# Fitting a Three-Helix Minibinder to a Mostly Nonpolar Groove

The target is a DUF4214 domain-containing protein from an Acidobacteriota bacterium. Its binding site poses a mixed chemical problem. Helices supply nonpolar side chains such as F26, F30, L89, M110 and F113, but charged residues, including K23, R35, E102, R117 and D119, sit among them. Nearby, a loop from G5 to V10 exposes backbone groups that can hydrogen-bond. A binder must cover the nonpolar surface without leaving the charges badly matched.

Target sequence: MKQIGNGVIVNQGNWQQQLEANKVAFSQAFVQRSRFTTAYPTSMAPATFVDQLFTKVGVTPSATDRNTAIGEFNNAADISDVAARGRALRDVAENASLQQQELNRAFVLMQYFGYLRRDPNGGQDTDYTGYDFWLTKLNQFNGNFINAEMVKAFIESSEYRGRF

The binder is an 87-residue minibinder. Helix 1 lies along the nonpolar groove, helix 2 faces the loop and the charged patch around R117, and helix 3 covers Y115, V151 and I155.

Starting binder sequence: MSPEAKFYLKVFQVFKKLVIFVYIIVMIIDPGEDAEEFLRENTEDIRDTLIKDNGLTDKDFATIVLLKAMIESGSFKGDSDFESLKN

Predicted structure:
């Protein structure tokens, strides 16, 4: 599953629709993975499926968010519908509380993967101490200044500059 | 802020949005033994594809981050700062 960014040329054509279509396609492919259908059988009732997804991610959804995700099945031919399951998965993944809960963790990983092209415990590191340092800073200060200072440290590092 | 700087920031916002989306699905909702490798490969592919499709380089992408840092700290004074970051 690659190329979720494919064809997204900012300010050209309907690039925002392309971005949305890419997320839809990714989600539909993901719910069809055998590991996913083993954990979440296509025979699950929509409410059970949605409740288990929210439970898995540790979020108690609002009634509105829960009903929105369950409602993705309202016009489906049956409960196994790939598009409906994909929309429900996406409603859970884009839940505002979940996004906020995971934002700092994802942002730190984004620097290691995006600039250094390695896991946090690879290359010059032997453990997650560097990752934990930045995550602690982000959680403590939770601000754009710290995000920017962290990325500056990554792109000014000898390791990053050595790639050029 | 110049149109070029706004363009750079939009590209970074797309990158961030997509990586966070993949992270949540792959690392939180349905993690497997290959979750970190899958996320790393997707992050690299997202960045490289966005850079290539939008006519940018790795250095241009680094410039975006420094620009954002200057804006957020209040030290960004105008397009001359943006041009300095590009060089």
């Amino acid at each position: 599953m690659k190329q979720i960014g494919n064809g997204v040329i900012v300010n050209q054509g309907n690039w925002q629709q392309q971005l949305e279509a890419n997320k839809v396609a990714f989600s539909q492919a993901f719910v069809q993975r055998s590991r996913f259908t083993t954990a979440y059988p296509t025979s699950m009732a929509p409410a059970t499926f949605v409740d288990q997804l929210f439970t898995k991610v540790g979020v108690t959804p609002s009634a509105t968010d829960r009903n929105t995700a369950i409602g993705e099945f309202n016009n489906a031919a049956d409960i196994s519908d790939v598009a409906a399951r994909g929309r429900a998965l996406r409603d859970v993944a884009e839940n505002a509380s979940l996004q906020q809960q995971e934002l700092n963790r994802a942002f730190v990983l984004m620097q290691y993967f995006g600039y250094l092209r390695r896991d946090p415990n690879g290359g010059q590191d032997t453990d997650y101490t560097g990752y934990d340092f930045w995550l602690t800073k982000l959680n403590q200060f939770n601000g754009n200044f710290i995000n920017a200072e962290m990325v500056k440290a990554f792109i000014e590092s000898s390791e990053y500059r050595g790639r050029f | 802020m110049s149109p070029e700087a706004k363009f750079y920031l939009k590209v970074f916002q797309v990158f961030k949005k997509l990586v966070i989306f993949v992270y949540i699905i792959v690392m939180i909702i349905d993690p497997g033994e290959d979750a970190e490798e899958f996320l790393r490969e997707n992050t690299e592919d997202i960045r490289d594809t966005l850079i290539k499709d939008n006519g940018l380089t790795d250095k241009d992408f680094a410039t975006i981050v420094l620009l954002k840092a200057m804006i957020e700290s209040g030290s960004f004074k105008g397009d001359s700062d943006f041009e300095s970051l590009k060089n």

All structures here are modelled, and every reported gain, loss or tie in binding is a computed estimate, not a measurement. Whether any of these designs really binds is unknown.

## 1. F21L and A62M

The first variant makes one substitution on helix 1, F21L, and one on helix 3, A62M. It is predicted to bind more tightly than the starting design, so both changes enter the baseline. F21 touches the target's I4, K23, R90, A93 and E94; L21 keeps only K23 and E94. On helix 3, A62 meets I155, whereas M62 reaches Y160. The longer, nonpolar methionine may help by covering more surface, but the pair was tested together, so neither change can claim the gain.

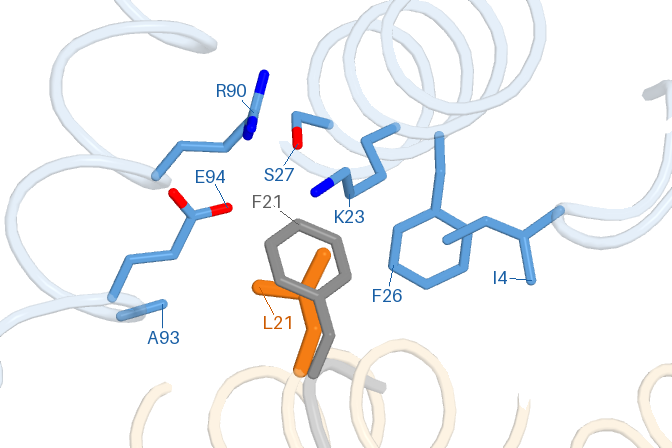
Close-up of F21L near target residues I4, K23, R90, A93 and E94, with the old side chain in gray, the new one in orange and the target's residues in blue. Here and below, any dashes link polar atoms that lie close in one sampled model; the description keeps to bonds found in a majority of the models.

## 2. D34E and K68Y

Next come D34E, in the loop between helices 1 and 2, and K68Y on helix 3. The modelled interaction gets stronger, and both substitutions are carried forward. D34 forms a salt bridge with the target's R35, which E34 does not keep. K68 has no steady partner, while Y68 lies against F107 and V151. Binder residues F12 and K16 also gain contact with F107. An aromatic ring probably suits this nonpolar spot better than lysine's charge, though D34E changed at the same time.

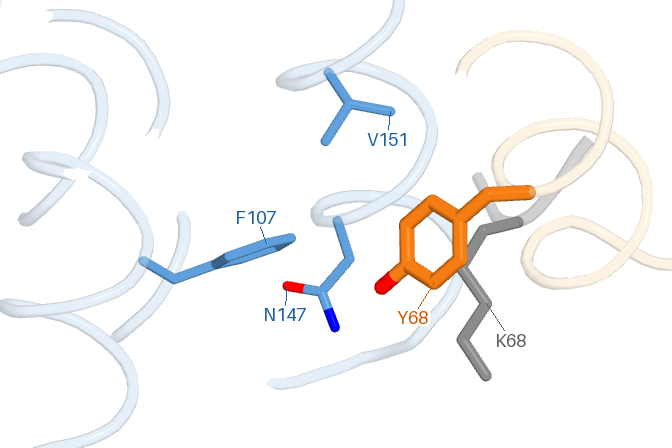
Close-up of K68Y beside target residues F107, N147 and V151.

## 3. G32A and Y68V

This variant combines G32A in the loop with Y68V on helix 3. By the model, it is less likely to bind than the baseline, which stays unchanged. Position 32 has only marginal contact with the target's R35 before and after. Y68 covers F107 and V151, but V68 holds neither, and F12 loses F107 and M110 as well. Valine is probably too small to replace the tyrosine ring here.

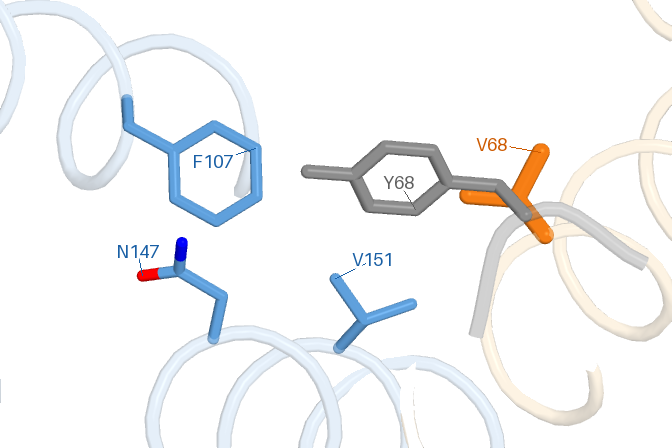
Close-up of Y68V beside target residues F107, N147 and V151.

## 4. L39I and N54Y

Both substitutions fall on helix 2: L39I and N54Y. Predicted binding drops sharply, and the baseline stands. The direct contacts do not explain why. I39 still meets the target's F113, and Y54 keeps N54's hydrogen bonds to the backbone of V8 and V10, as well as its contact with I9, while adding contact with the V10 side. Elsewhere, F12 loses F107 and V14 loses L19, but whether those shifts cause the drop is unclear.

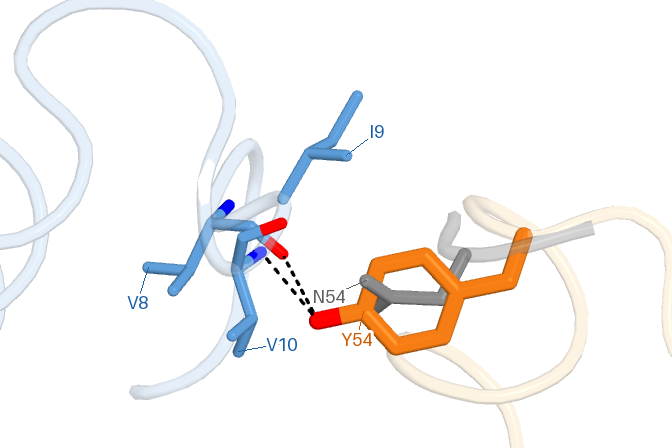
Close-up of N54Y against the target loop at V8, I9 and V10.

## 5. F12Y and V22L

Two helix 1 positions change here, F12Y and V22L. The model sees essentially no difference in binding, so the baseline is kept. F12 rests on the target's F107 and M110; Y12 gives up F107, keeps M110 and gains a hydrogen bond to Y115. V22 touches I4 and F26, and L22 retains only F26. The polar contact made by tyrosine may offset some of the lost nonpolar contact.

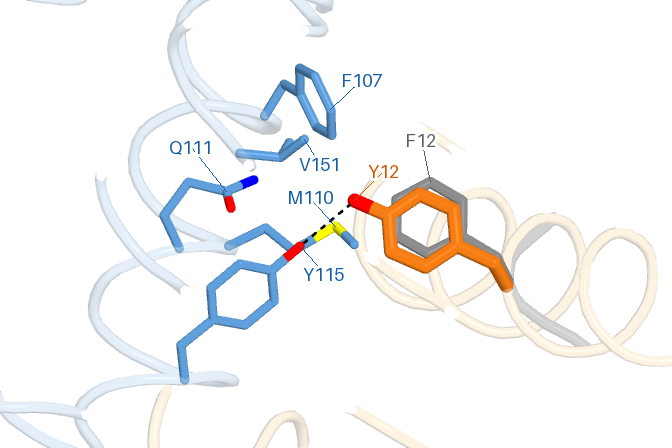
Close-up of F12Y near target residues F107, M110 and Y115.

## 6. F15L and L18M

The substitutions are F15L and L18M, both on helix 1. Together they are predicted to diminish binding, and neither is kept. L15 still touches the target's M110, as F15 does. M18 holds on to I4 and L19 but trades K23 for G5 and V8. Farther away, V14 loses L19, F38 loses F26, and R47 loses its hydrogen bond to the backbone of G114. One possible factor is that leucine offers M110 less surface than phenylalanine's ring.

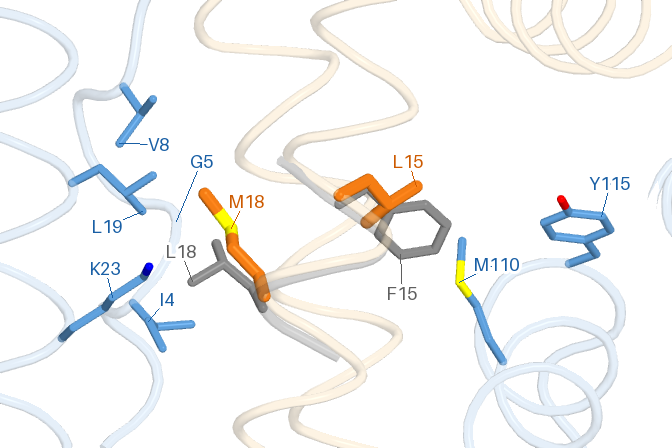
Close-up of F15L and L18M near target residues I4, L19, K23 and M110.

## 7. I28R and T43S

Here I28R, at the end of helix 1, is paired with T43S on helix 2. This variant is predicted to bind far more weakly, leaving the baseline in place. I28 sits against the target's V57 and E102. R28 keeps both, adds a salt bridge with E102 and hydrogen-bonds to the backbone of V57, but it also comes close to R105, which carries the same charge. S43 still meets F113, as T43 does. Repulsion from R105 may cost more than the new polar contacts return.

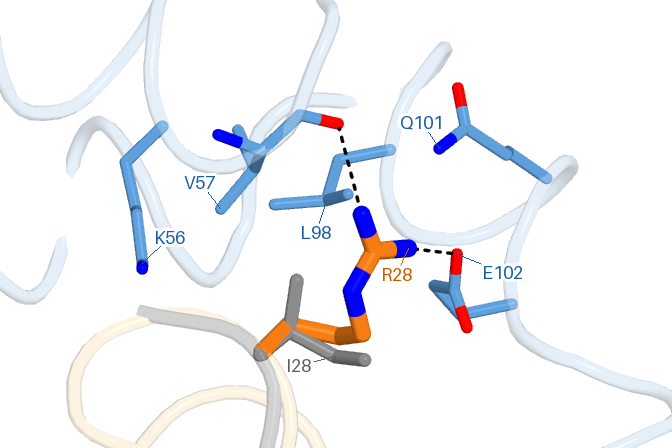
Close-up of I28R near target residues V57, L98 and E102.

## 8. D30N and R40I

D30N, in the loop, joins R40I on helix 2. The modelled interaction gets weaker, and the baseline does not change. D30 forms a salt bridge with the target's R35 and lies against F30 and F36; N30 has only fleeting contact with R35 and K56. R40 pairs with D119 and also touches F113 and R118, but I40 retains F113 alone. The whole binder shifts in the model. Removing two charges that each face an opposite charge is a plausible reason.

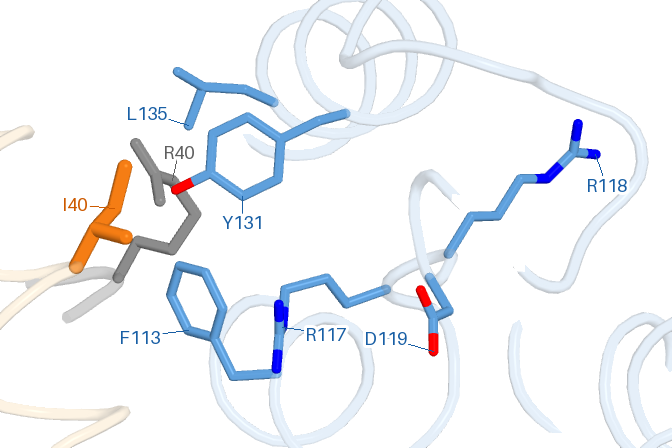
Close-up of R40I near target residues F113, R118 and D119.

## 9. I24T and F61Q

One substitution, I24T, is on helix 1, and the other, F61Q, is on helix 3. By the model, this variant is much less likely to bind, so the baseline remains. T24 keeps I24's contacts with the target's A93 and L98 but loses Q99. F61 covers Y115 and I155, whereas Q61 only brushes G114. F12 also lets go of F107 and M110. Both changes place polar groups where nonpolar ones had sat, which probably suits this surface poorly.

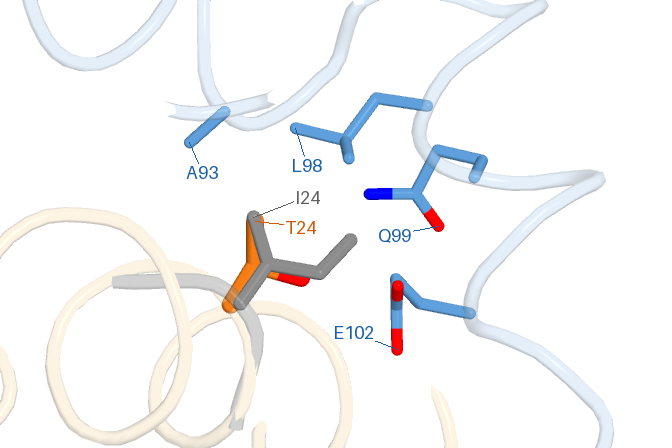
Close-up of I24T near target residues A93, L98 and Q99.

## 10. F12L and I29L

This variant carries F12L and I29L on helix 1. It is predicted to bind much more weakly than the baseline, which is retained. F12 contacts the target's F107 and M110; L12 has no steady partner. I29 sits among V57, L89 and A93, while L29 turns up against F30, R35 and F36. Leucine's smaller side chain may be unable to fill the space of the ring at position 12, but the effect of I29L cannot be separated out.

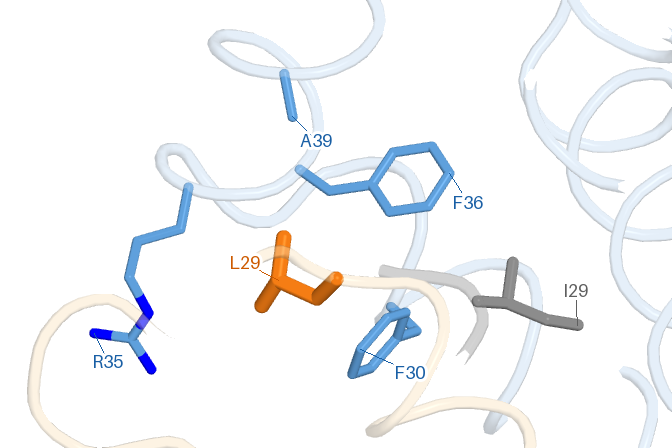
Close-up of I29L near target residues F30, R35 and F36, with the old binder laid onto the new pose.

## 11. L18M and V65W

L18M returns, now beside V65W on helix 3. The predicted loss of binding is large, and the baseline holds. M18 again swaps the target's K23 for G5 and V8. V65 touches Y115, V151 and I155; W65 gives up I155 but gains M110, Q111 and a hydrogen bond to Y115. Meanwhile F12 loses F107 and M110, and K16 loses F107. The bulk of tryptophan may disturb these neighbors, so extra local contacts need not mean a better overall fit.

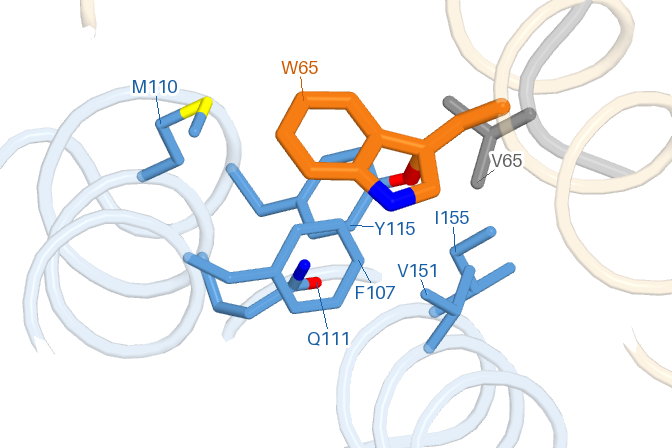
Close-up of V65W near target residues M110, Y115, V151 and I155.

## 12. R47L and E72D

The pair is R47L on helix 2 and E72D on helix 3. Predicted binding is about level with the baseline, which carries on unchanged. R47 hydrogen-bonds to the backbone of the target's G114 and to Y160, but it also lies near the like-charged R117. L47 has contact with G114 only. D72 has a looser hold on A148 than E72 and loses N144. Relief from the repulsion at R117 may balance the lost hydrogen bonds.

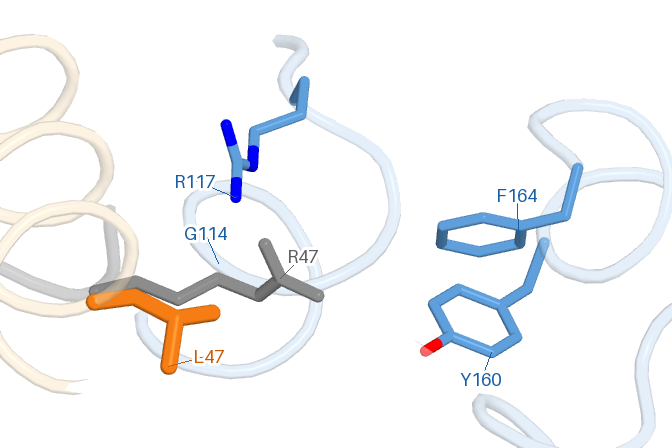
Close-up of R47L near target residues G114, R117 and Y160.

## 13. K16R and I25M

Two helix 1 substitutions are tried, K16R and I25M. The model predicts no real change in binding, and the baseline is kept. R16 has the same target partners as K16, F107 and M110. M25 keeps F26, F30 and L89 while exchanging A93 for S27. Both are conservative swaps, one preserving positive charge and the other nonpolar character, which may be why they are tolerated.

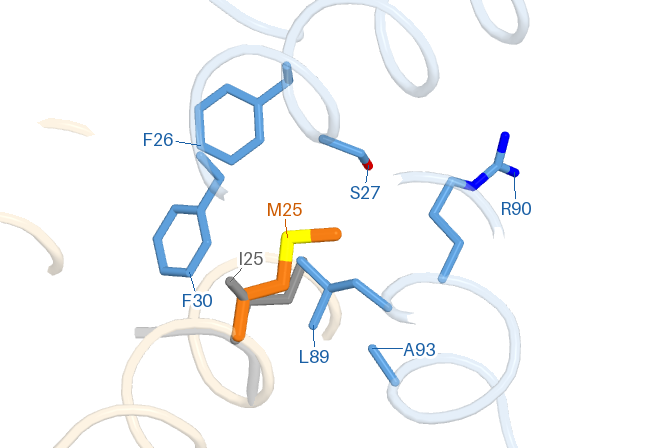
Close-up of I25M near target residues F26, S27, F30, L89 and A93.

## 14. F7L and D58L

F7L, near the start of helix 1, is combined with D58L on helix 3. Together they are predicted to weaken binding, so the baseline is not replaced. L7 still touches the target's V10, and L58 still touches F164. The losses appear elsewhere: F12 leaves F107 and M110, and K16 leaves F107. Leucine's smaller surface against V10 may contribute, but the direct contacts give no firm explanation.

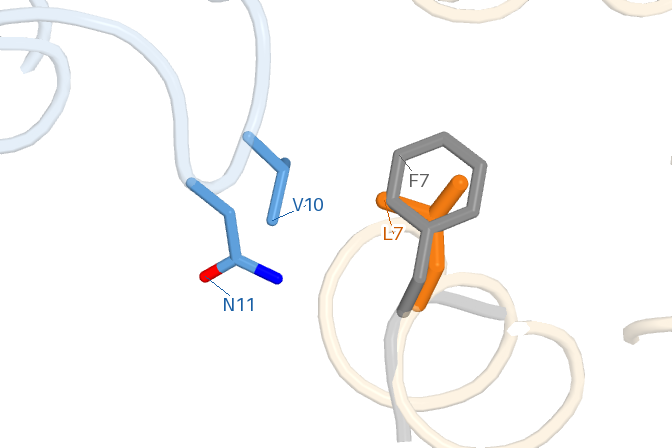
Close-up of F7L near target residues V10 and N11.

## 15. P31L and E44Y

This variant pairs P31L in the loop with E44Y on helix 2. Its modelled interaction is far weaker, and the baseline stays. P31 makes a backbone hydrogen bond to the target's R35 and touches K56; L31 only leans on R35. Y44 keeps R117, adds F113 and hydrogen-bonds to the backbone of R117 and R118. Despite those additions, losing glutamate's negative charge beside R117 may hurt.

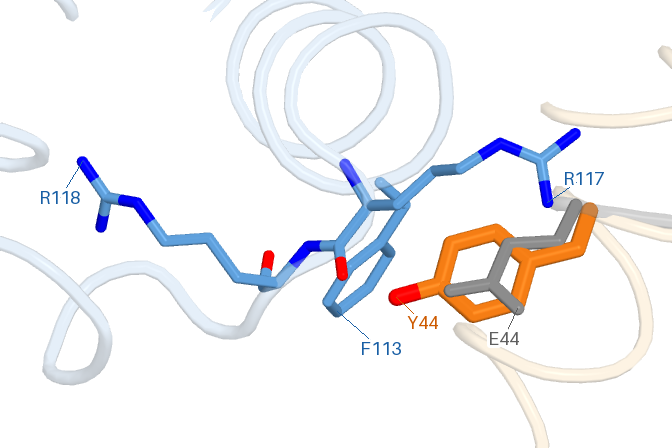
Close-up of E44Y near target residues F113, R117 and R118.

## 16. L21F and I25L

L21F restores the starting residue at position 21, and I25L accompanies it on helix 1. Predicted binding stays about the same, so the baseline is left alone. F21 recovers the target's I4 and R90 and keeps K23 and E94. L25 holds F26, F30 and L89 but drops A93. Gains at one position may be offsetting losses at the other. The result also leaves open how much F21L contributed to the first variant.

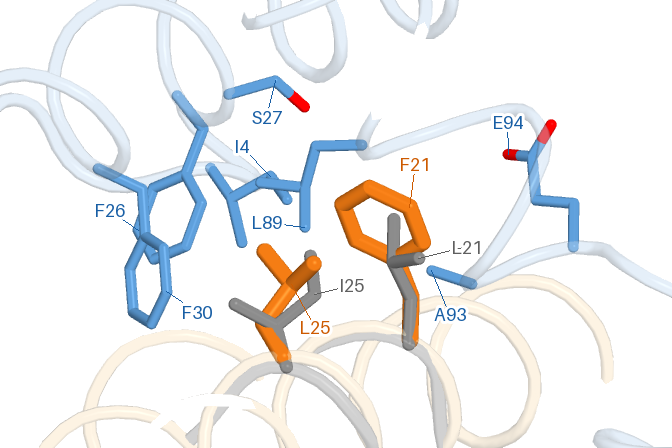
Close-up of L21F and I25L near target residues I4, F26, F30, L89, A93 and E94.

## 17. F12H and D53L

The substitutions are F12H on helix 1 and D53L on helix 2. The model expects weaker binding, and the baseline is unchanged. H12 hydrogen-bonds to the target's Y115 but loses F107 and M110. D53 hydrogen-bonds to the backbone of G7; L53 merely rests against that residue. Leucine's side chain cannot form such a bond, which may account for part of the loss.

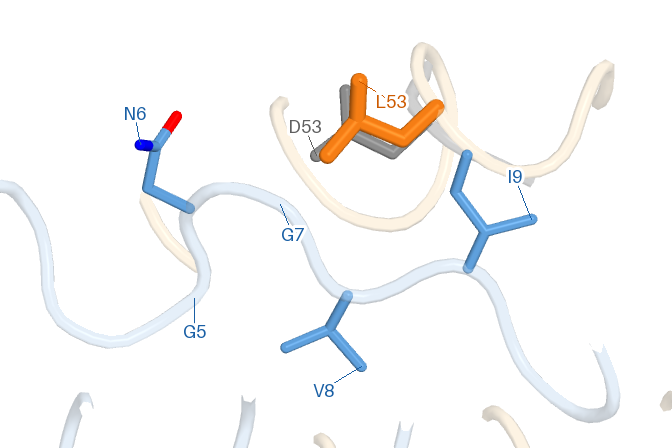
Close-up of D53L against the target loop at G5, G7 and V8.

## The best design

The overall best is the baseline set by the second variant, carrying F21L, A62M, D34E and K68Y. It is predicted to bind far more tightly than the starting design.

Best binder sequence: MSPEAKFYLKVFQVFKKLVILVYIIVMIIDPGEEAEEFLRENTEDIRDTLIKDNGLTDKDFMTIVLLYAMIESGSFKGDSDFESLKN

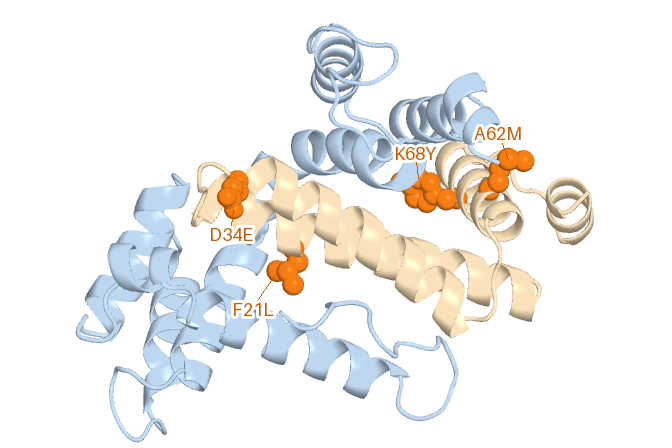
The whole final complex, with the target in pale blue, the binder in pale orange and the side chains that differ from the start as orange spheres.

## What this target wants from a binder

The predictions favor a nonpolar helix 1. Binder positions 24, 25, 28 and 29 face target residues such as F26, V57, L89 and A93. Position 25 appears to tolerate isoleucine, methionine or leucine, while the variants that put polar threonine at 24 or charged arginine at 28 fare badly.

Around F107, M110 and Y115, aromatic side chains look most useful: phenylalanine or tyrosine at 12, phenylalanine at 61 and tyrosine at 68. Valine seems a safer choice than tryptophan at 65.

Charge should be matched. The predictions favor keeping D30 opposite R35, R40 opposite D119 and E44 beside R117. R47 seems dispensable. At the loop, D53 is worth keeping for its bond to the backbone of G7, and N54 is safer than tyrosine.

Avoid polar groups in nonpolar contacts, like charges near R105, and added bulk that disturbs neighbors. Because substitutions were tested in pairs, each of these lessons is a lead, not a proven rule for a single position.